# Shaping an antibody interface against a SpoIIAA-like protein

The target is a SpoIIAA-like protein from Desulfobaculum bizertense, or possibly one domain of it: MIERIVLPQNSEALAFRICEKVTKEEYLDVVRPAAEEAFSGDKKIPLFIEVEPGTSFEVAALFEDSFVALKFHGKISRAAFVADEAWIKNTVSVVKTVLRIDAQTFPHEQRLDAIQWVTQ

The starting antibody Fv, numbered sequentially along each chain, is: VH: QVQLKESGPGLVAPSQSLSITCTVSGFPLIAYDANWVRQPPEKGLEWLGMISIFGFTFYNSALKSRLSITKDNSKSQVFLKMNSLQTDDTARYYCAMGRHGEGLDYWGQGTLVTVSA VL: NIMMTQSPSSLAVSAGEKVTMSCKSSQSVLQRLIEKNFLAWYQQKPGQSPKLLIYWASTRASGVPDRFTGSGSGTDFTLTINSVQTEDLAVYYCHQYVFLGTFGGGTKLEIK

Co-folded model of the target and the binder:
């Protein structure tokens, strides 16, 4: 499941909470319209992504996820990833080095730190 | 200059496993999707699978249970493992690379693998 | 899997003639977020590795001559060679990469 959320004291950030099982249709119905709206202007937008433990992804969703970052990387000021699973660090390493996004991972106990960091 | 070179066993007995290494030079492997493609003698191309820039693996559904693709970005190497080989797995095995969302710009020369009793 | 069907399986033409060949997919290869058809064409000359000609259905790869043109959208695609040269003797493959990957069966081009 992908849910668009609103960060405390920052309505400009694009933020998602991801849990349970993620499908291709959720990426198309939730992420695409939200990204098109948020990245329509000239300003770069903070991106905040929270991944709950035990989240699984449909194979088709993994394909779709890989293209969101490609399309919008130039419109992102910073990206915070709140997740405890080890695989997220490899993903963030690619985001930093290939897409050249200022990105950082945070464990769930540091969620408030992530919100403060991403909105600076 | 860009180079991709496959290194494999040449001859394999039936029921054995195949391991092939693709060694990449001239570009950073982390920036490319890595694909494996095979071609049986006098036949067409068959996509085996890929490992994306994000480290996610995707496989031909008919072969998925027998395939494993891994990579080591620091060594500029991509690895193919295939289990339970039979004679109809005889083919030239290619590694091929492309930027995410684009075509496969770079191909190795391929390595011939013959499965014979 | 998305099935890819190429036609004809083979053809022969004289040098200088125009050639068209077809590639059809069982499902759309349009990637909705990128808004590109994830369809590529490859040339494989005898004894050689495949070479990328076209990606995104109609974008020529670097160094590919202007005589090679890709067209189509959705499920129906065409590779056109405007004036065939003798060095164009090859098998031509289409490939979708919108979901997993699938090659077509190939079209063998011969020069009379």
């Amino acid at each position: 499941m992908i849910e668009r959320i609103v960060l405390p004291q920052n309505s400009e950030a694009l933020a998602f909470r991801i849990c349970e099982k993620v499908t291709k249709e959720e990426y198309l119905d939730v992420v695409r319209p939200a990204a098109e709206e948020a990245f329509s202007g000239d300003k770069k937008i903070p991106l905040f992504i929270e991944v709950e433990p035990g989240t699984s992804f449909e194979v088709a969703a993994l394909f779709e996820d890989s293209f969101v970052a490609l399309k919008f990387h130039g419109k992102i000021s910073r990206a915070a990833f709140v997740a405890d699973e080890a695989w997220i660090k490899n993903t963030v390493s690619v985001v930093k080095t290939v897409l050249r996004i200022d990105a950082q991972t945070f464990p769930h106990e540091q969620r408030l730190d992530a919100i403060q960091w991403v909105t600076q | 200059q860009v180079q991709l070179k496959e290194s494999g066993p040449g001859l394999v007995a039936p029921s054995q496993s195949l391991s092939i290494t693709c060694t990449v030079s001239g570009f950073p492997l982390i920036a490319y999707d890595a694909n494996w493609v095979r071609q049986p003698p006098e036949k067409g191309l068959e996509w085996l699978g890929m490992i994306s820039i994000f480290g996610f693996t995707f496989y031909n559904s008919a072969l998925k249970s027998r395939l494993s693709i891994t990579k080591d970005n620091s060594k500029s190497q991509v690895f193919l493992k295939m289990n339970s080989l039979q004679t109809d797995d005889t083919a030239r095995y290619y590694c091929a690379m492309g930027r995410h969302g684009e075509g496969l710009d770079y191909w190795g020369q391929g390595t011939l693998v013959t499965v014979s009793a | 899997n998305i099935m890819m069907t190429q036609s004809p399986s083979s053809l022969a033409v004289s040098a200088g003639e125009k050639v068209t060949m077809s590639c059809k997919s069982s499902q759309s290869v349009l990637q909705r977020l990128i808004e590109k058809n994830f369809l590529a064409w490859y040339q494989q000359k005898p004894g050689q590795s495949p070479k990328l000609l076209i990606y995104w259905a109609s974008t020529r790869a670097s160094g590919v001559p202007d005589r090679f043109t890709g067209s189509g959208s959705g499920t129906d695609f065409t590779l056109t060679i405007n004036s065939v040269q003798t060095e164009d003797l090859a098998v031509y493959y289409c490939h979708q990469y919108v979901f997993l990957g699938t090659f077509g069966g190939g079209t063998k081009l011969e020069i009379k």

All structures and binding effects here are computed rather than measured, so they may be mistaken.

## Light-chain CDR3 and heavy-chain CDR2

The first step is light-chain p.Phe99Trp, which ranks better than the start and becomes the incumbent, the design on which further replacements are made. Both rings rest against target Val59, Ala60 and Phe63. Since the partners are unchanged, the larger indole probably just covers this hydrophobic patch more fully.

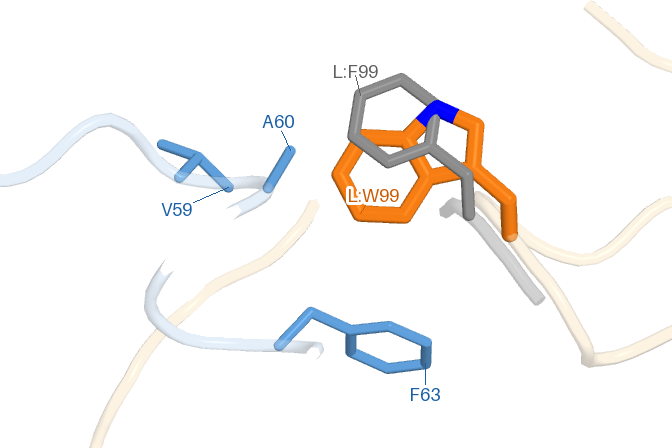
Light-chain p.Phe99Trp, with the old side chain in gray, the new one in orange, and target Val59, Ala60 and Phe63 in blue. The close-ups each come from a single predicted structure, whose polar contacts are dashed; some don't hold up in repeat predictions, and the text doesn't count them.

Heavy-chain p.Phe54Ile, in CDR2, ranks worse and is dropped. Phenylalanine touches target Ser66 and Val94, whereas isoleucine reaches only Val94. Hydrophobicity alone seems insufficient: spanning these helical residues may take the length of a ring.

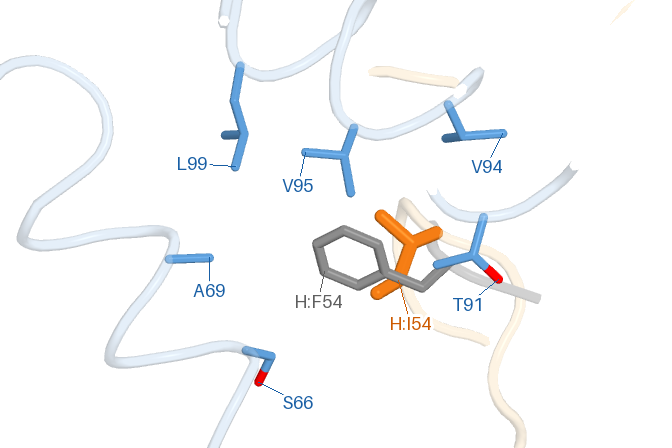
Heavy-chain p.Phe54Ile among target Ser66, Thr91, Val94 and Leu99.

## The heavy-chain loops along the target helices

Pairing heavy-chain p.Phe54Thr with heavy-chain p.His100Ile, in CDR3, ranks far worse, so the incumbent stays. Thr54 keeps target Val94 but loses Ser66. His100 lies against target Ser66 and Phe67 and hydrogen-bonds to the serine; the nonpolar Ile100 meets Phe67 and Leu70 instead. The pose also shifts. Losing hold of Ser66 from both loops is a plausible cause, though neither replacement can be blamed alone.

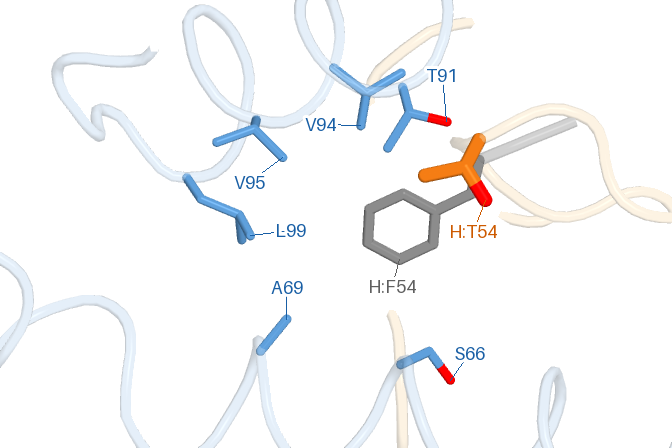
Heavy-chain p.Phe54Thr near target Ser66, Thr91, Val94 and Leu99.

With heavy-chain p.Ala31Val, in CDR1, the ranking is about the same, and alanine is retained. Valine turns a glancing contact with target Val98 into fuller packing, which apparently adds little.

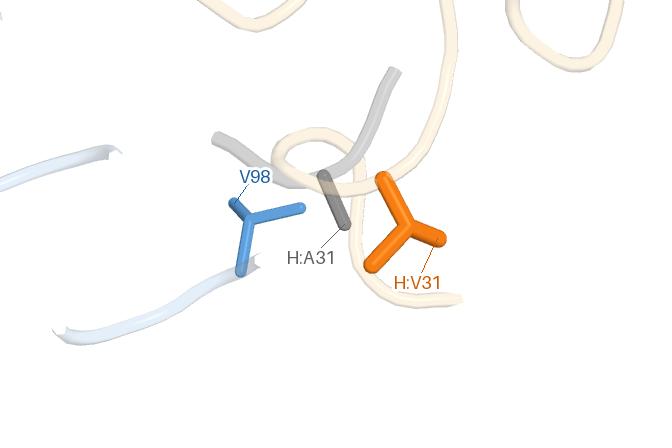
Heavy-chain p.Ala31Val beside target Val98.

## Around target Val59 and Phe63

The next step combines heavy-chain p.Phe58Trp, in CDR2, with light-chain p.Arg32Gly, in CDR1. It ranks far worse and is discarded. In the incumbent, heavy-chain Phe58 contacts target Val59 and Phe63, while light-chain Arg32 lies against the target's own Arg32 despite their like charges. The variant cannot be placed reliably on the target, so its contacts are unknown. Tryptophan may crowd the patch, glycine may loosen its loop, or both.

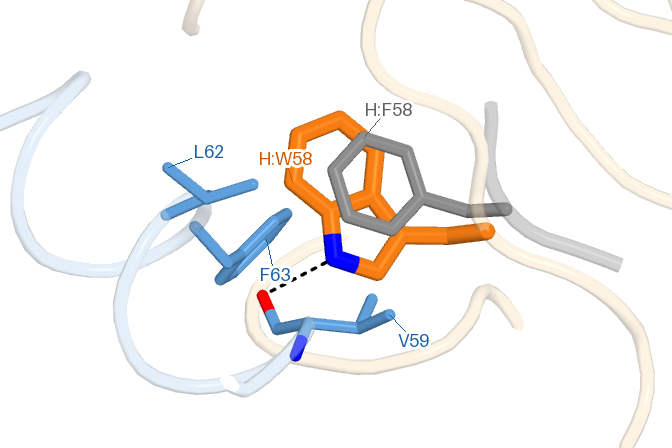
Heavy-chain p.Phe58Trp with target Val59, Leu62 and Phe63.

Light-chain p.Trp99Gly ranks worse, and tryptophan stays. Its packing against target Val59, Ala60 and Phe63 dwindles to a faint touch on Phe63, supporting the idea that this position needs a broad nonpolar surface.

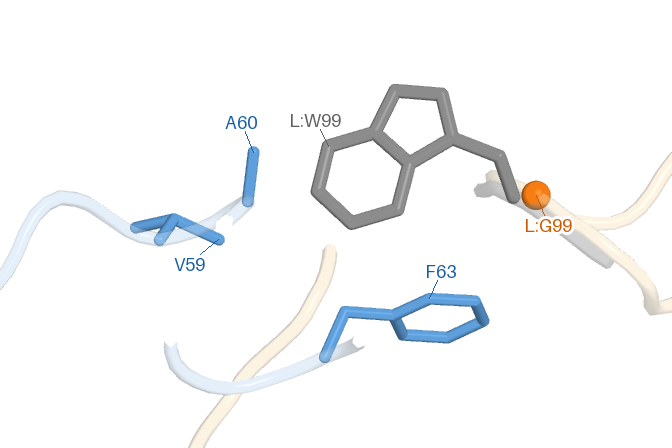
Light-chain p.Trp99Gly opposite target Val59, Ala60 and Phe63.

Heavy-chain p.Phe58Ile ranks far better and gives a new incumbent. Isoleucine meets target Val59 and Phe63 just as phenylalanine does, but the surroundings adjust. Heavy-chain Phe56 gains target Phe63 and Ser66, while light-chain Gln31 loses its hydrogen bond to target Glu64 and light-chain Trp99 loses target Val59. A smaller side chain may let CDR2 settle more snugly, outweighing those losses.

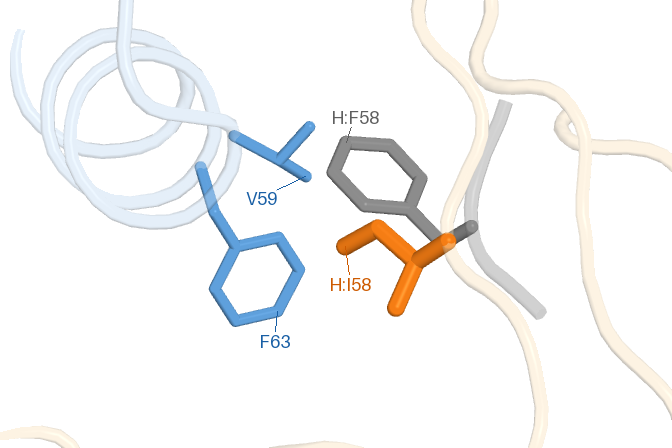
Heavy-chain p.Phe58Ile next to target Val59 and Phe63.

Light-chain p.Trp99Arg ranks worse than this incumbent and is set aside. Arginine gives up the packing on target Ala60 and Phe63 and brings a positive charge near target Lys24. Heavy-chain Ile58 also loses target Val59. Lost hydrophobic cover and charge repulsion probably both contribute.

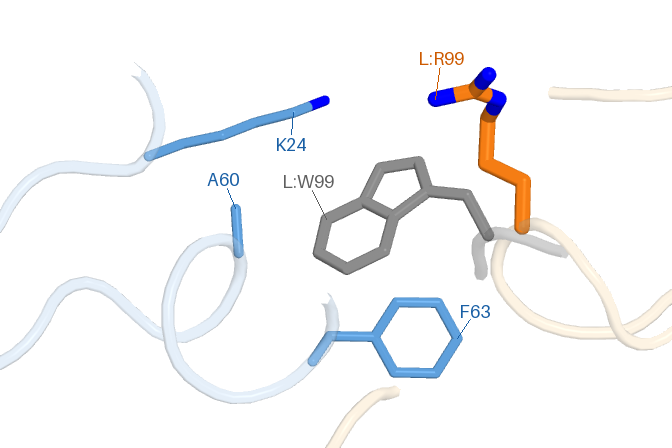
Light-chain p.Trp99Arg with target Lys24, Ala60 and Phe63.

## The loops facing target Phe67 and Val98

Light-chain p.Gln31Asn, in CDR1, leaves the ranking essentially unchanged and is not adopted. Glutamine rests on target Phe67, which the shorter asparagine only grazes. That particular contact seems to carry little weight.

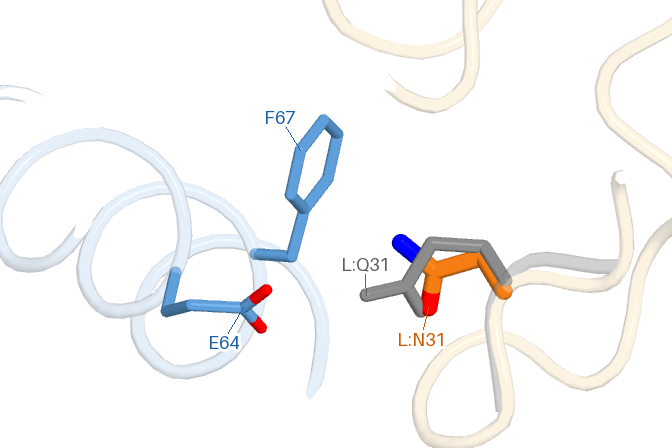
Light-chain p.Gln31Asn near target Glu64 and Phe67.

Together, heavy-chain p.Ile30Phe, in CDR1, and heavy-chain p.His100Gly rank worse, and neither is kept. Phe30 retains target Val98 but loses Val94. Gly100 forfeits the hydrogen bond to target Ser66 and the packing on Ser66 and Phe67, merely brushing Leu70. In heavy-chain CDR2, Ile53 gains target Val98, but Phe54 and Phe56 both lose target Ser66, and Phe54 also loses target Leu99. Disruption around Ser66 is again a likely cost, although the replacements are not tested separately.

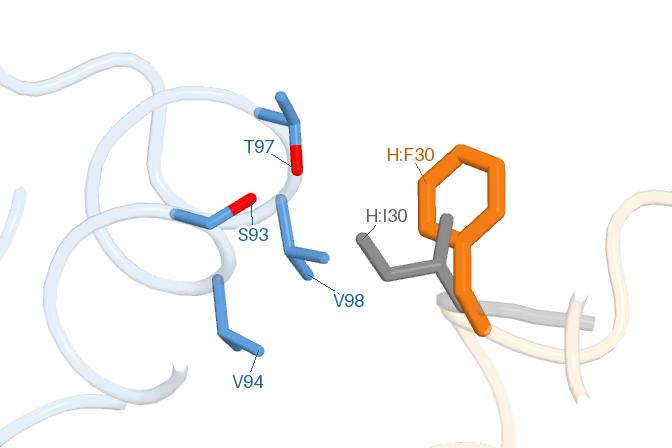
Heavy-chain p.Ile30Phe alongside target Ser93, Val94, Thr97 and Val98.

A step joining heavy-chain p.Ile53Leu with light-chain p.Gln31His ranks better, and both enter the incumbent. Heavy-chain Leu53 keeps target Val94 and adds Val98. Light-chain His31 stays on target Phe67 and restores a hydrogen bond to Glu64, while light-chain Trp99 regains target Val59. Leucine's different branching may suit the valines, and an imidazole can both lie against a ring and donate a hydrogen bond to a carboxylate. The gain could come from either replacement or both.

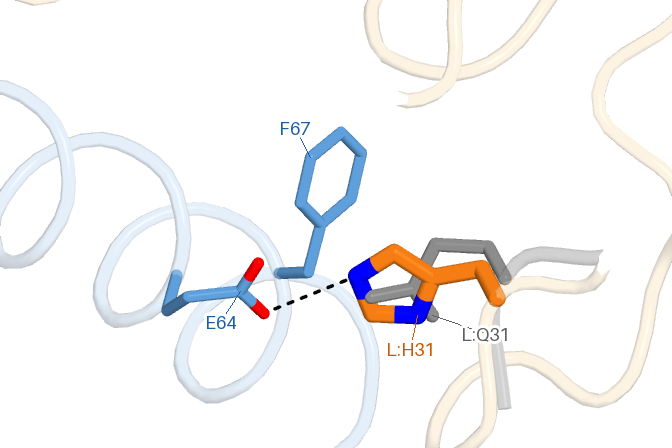
Light-chain p.Gln31His beside target Glu64 and Phe67.

Light-chain p.Phe38Trp, in CDR1, ranks worse, leaving phenylalanine in place. Tryptophan keeps target Phe67 and adds Phe63, and light-chain Leu33 gains target Phe67. These contacts do not explain the result; touching more residues need not mean fitting better.

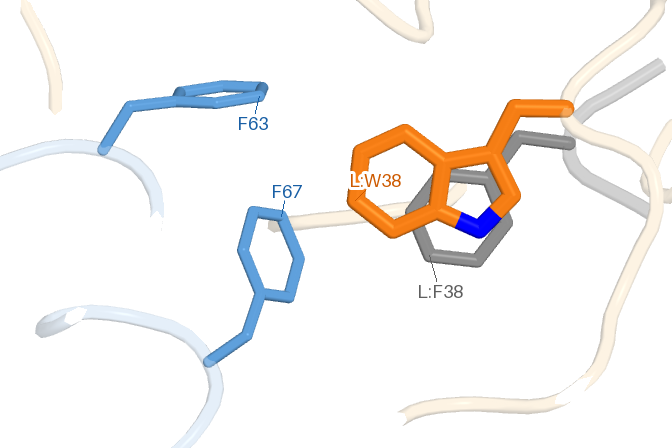
Light-chain p.Phe38Trp with target Phe63 and Phe67.

In heavy-chain CDR3, p.His100Gln with p.Gly101Tyr ranks worse, and the incumbent holds. Gln100 preserves the hydrogen bond to target Ser66 and the contact with Phe67, but trades packing on Ser66 for Leu70. Tyr101 lies against target Phe67 and Leu70, where glycine only skims Phe67. The hydrogen bond is evidently not enough to protect the ranking. Histidine's shape or glycine's backbone freedom may matter too.

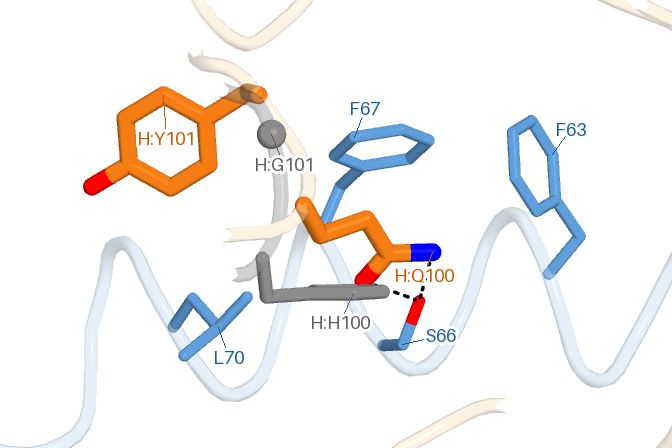
Heavy-chain p.His100Gln and p.Gly101Tyr facing target Phe63, Ser66, Phe67 and Leu70.

## Aliphatic side chains across the interface

Heavy-chain p.Ile58Leu ranks about level with the incumbent, which keeps isoleucine. Either side chain contacts target Val59 and Phe63. Read alongside the aromatic variants, this suggests that moderate size matters more here than exact branching.

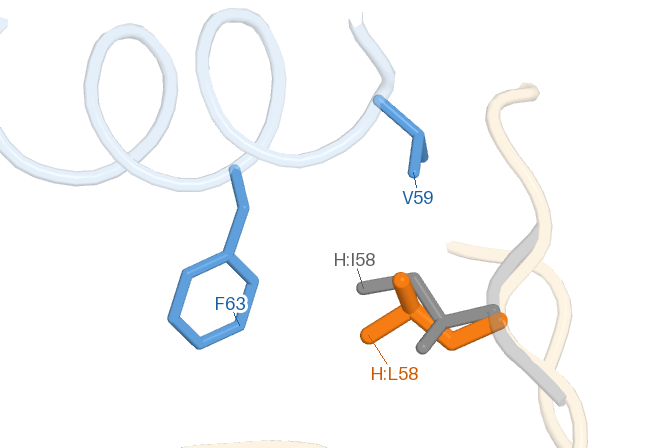
Heavy-chain p.Ile58Leu beside target Val59 and Phe63.

Combining heavy-chain p.Ile30Leu with light-chain p.Ile34Glu, each in its chain's CDR1, ranks far worse, and both are dropped. Heavy-chain Leu30 keeps target Val98 but loses Val94. Light-chain Glu34 still touches target Phe67, now setting a charged group where a hydrocarbon was. Elsewhere in the heavy chain, Leu53 loses target Val98, Phe56 loses target Ser66, and His100 exchanges its hydrogen bond to target Ser66 for one to the Phe63 backbone, also gaining packing on Phe63 and Leu70. Partly burying a carboxylate may be costly, as may the loosened valine contacts, but this step cannot separate them.

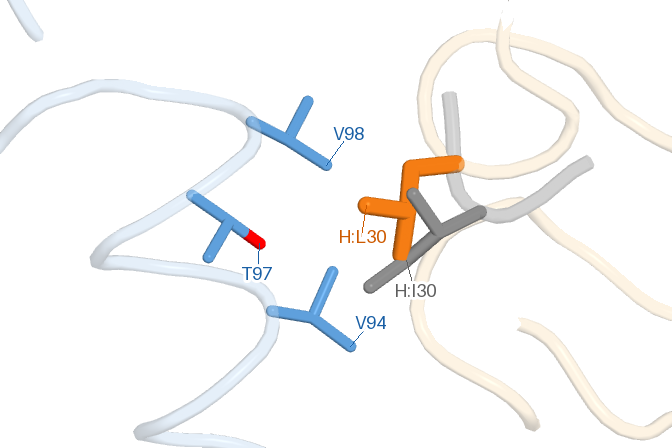
Heavy-chain p.Ile30Leu near target Val94, Thr97 and Val98.

## The whole interface

The best design overall carries heavy-chain p.Ile53Leu and p.Phe58Ile with light-chain p.Gln31His and p.Phe99Trp. It ranks far better than the start, and its interface is predicted with confidence.

Its sequence is: VH: QVQLKESGPGLVAPSQSLSITCTVSGFPLIAYDANWVRQPPEKGLEWLGMISLFGFTIYNSALKSRLSITKDNSKSQVFLKMNSLQTDDTARYYCAMGRHGEGLDYWGQGTLVTVSA VL: NIMMTQSPSSLAVSAGEKVTMSCKSSQSVLHRLIEKNFLAWYQQKPGQSPKLLIYWASTRASGVPDRFTGSGSGTDFTLTINSVQTEDLAVYYCHQYVWLGTFGGGTKLEIK

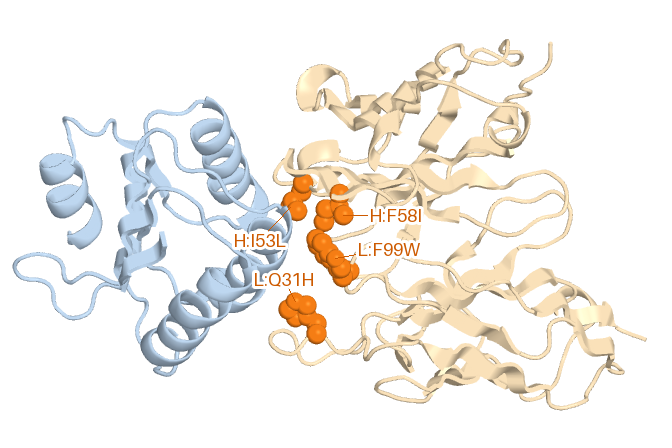
The final complex, with the target in pale blue, the antibody in pale orange and the side chains that differ from the start as orange spheres.

The predictions favor closely fitted hydrophobic cover over the target's helices. At target Val59, Ala60 and Phe63, that means tryptophan at light-chain 99 and a medium aliphatic residue, isoleucine or leucine, at heavy-chain 58, with heavy-chain Phe56 alongside. Target Val94 and Val98 are covered by heavy-chain Ile30 and Leu53, and an aromatic ring at heavy-chain 54 bridges from target Val94 to Ser66.

Around target Phe67, the favored design keeps nonpolar light-chain Ile34 and Phe38, with light-chain Leu33 on the neighboring surface. Histidines combine packing with hydrogen bonds, heavy-chain His100 to target Ser66 and light-chain His31 to target Glu64, though neither is tested in isolation.

The predictions disfavor glycine or a positive charge at light-chain 99, loss of the ring at heavy-chain 54, aromatic bulk at heavy-chain 58 and a larger ring at light-chain 38. Paired replacements also caution, less directly, against charge at light-chain 34, glycine at light-chain 32, and changes to heavy-chain Ile30, His100 or Gly101.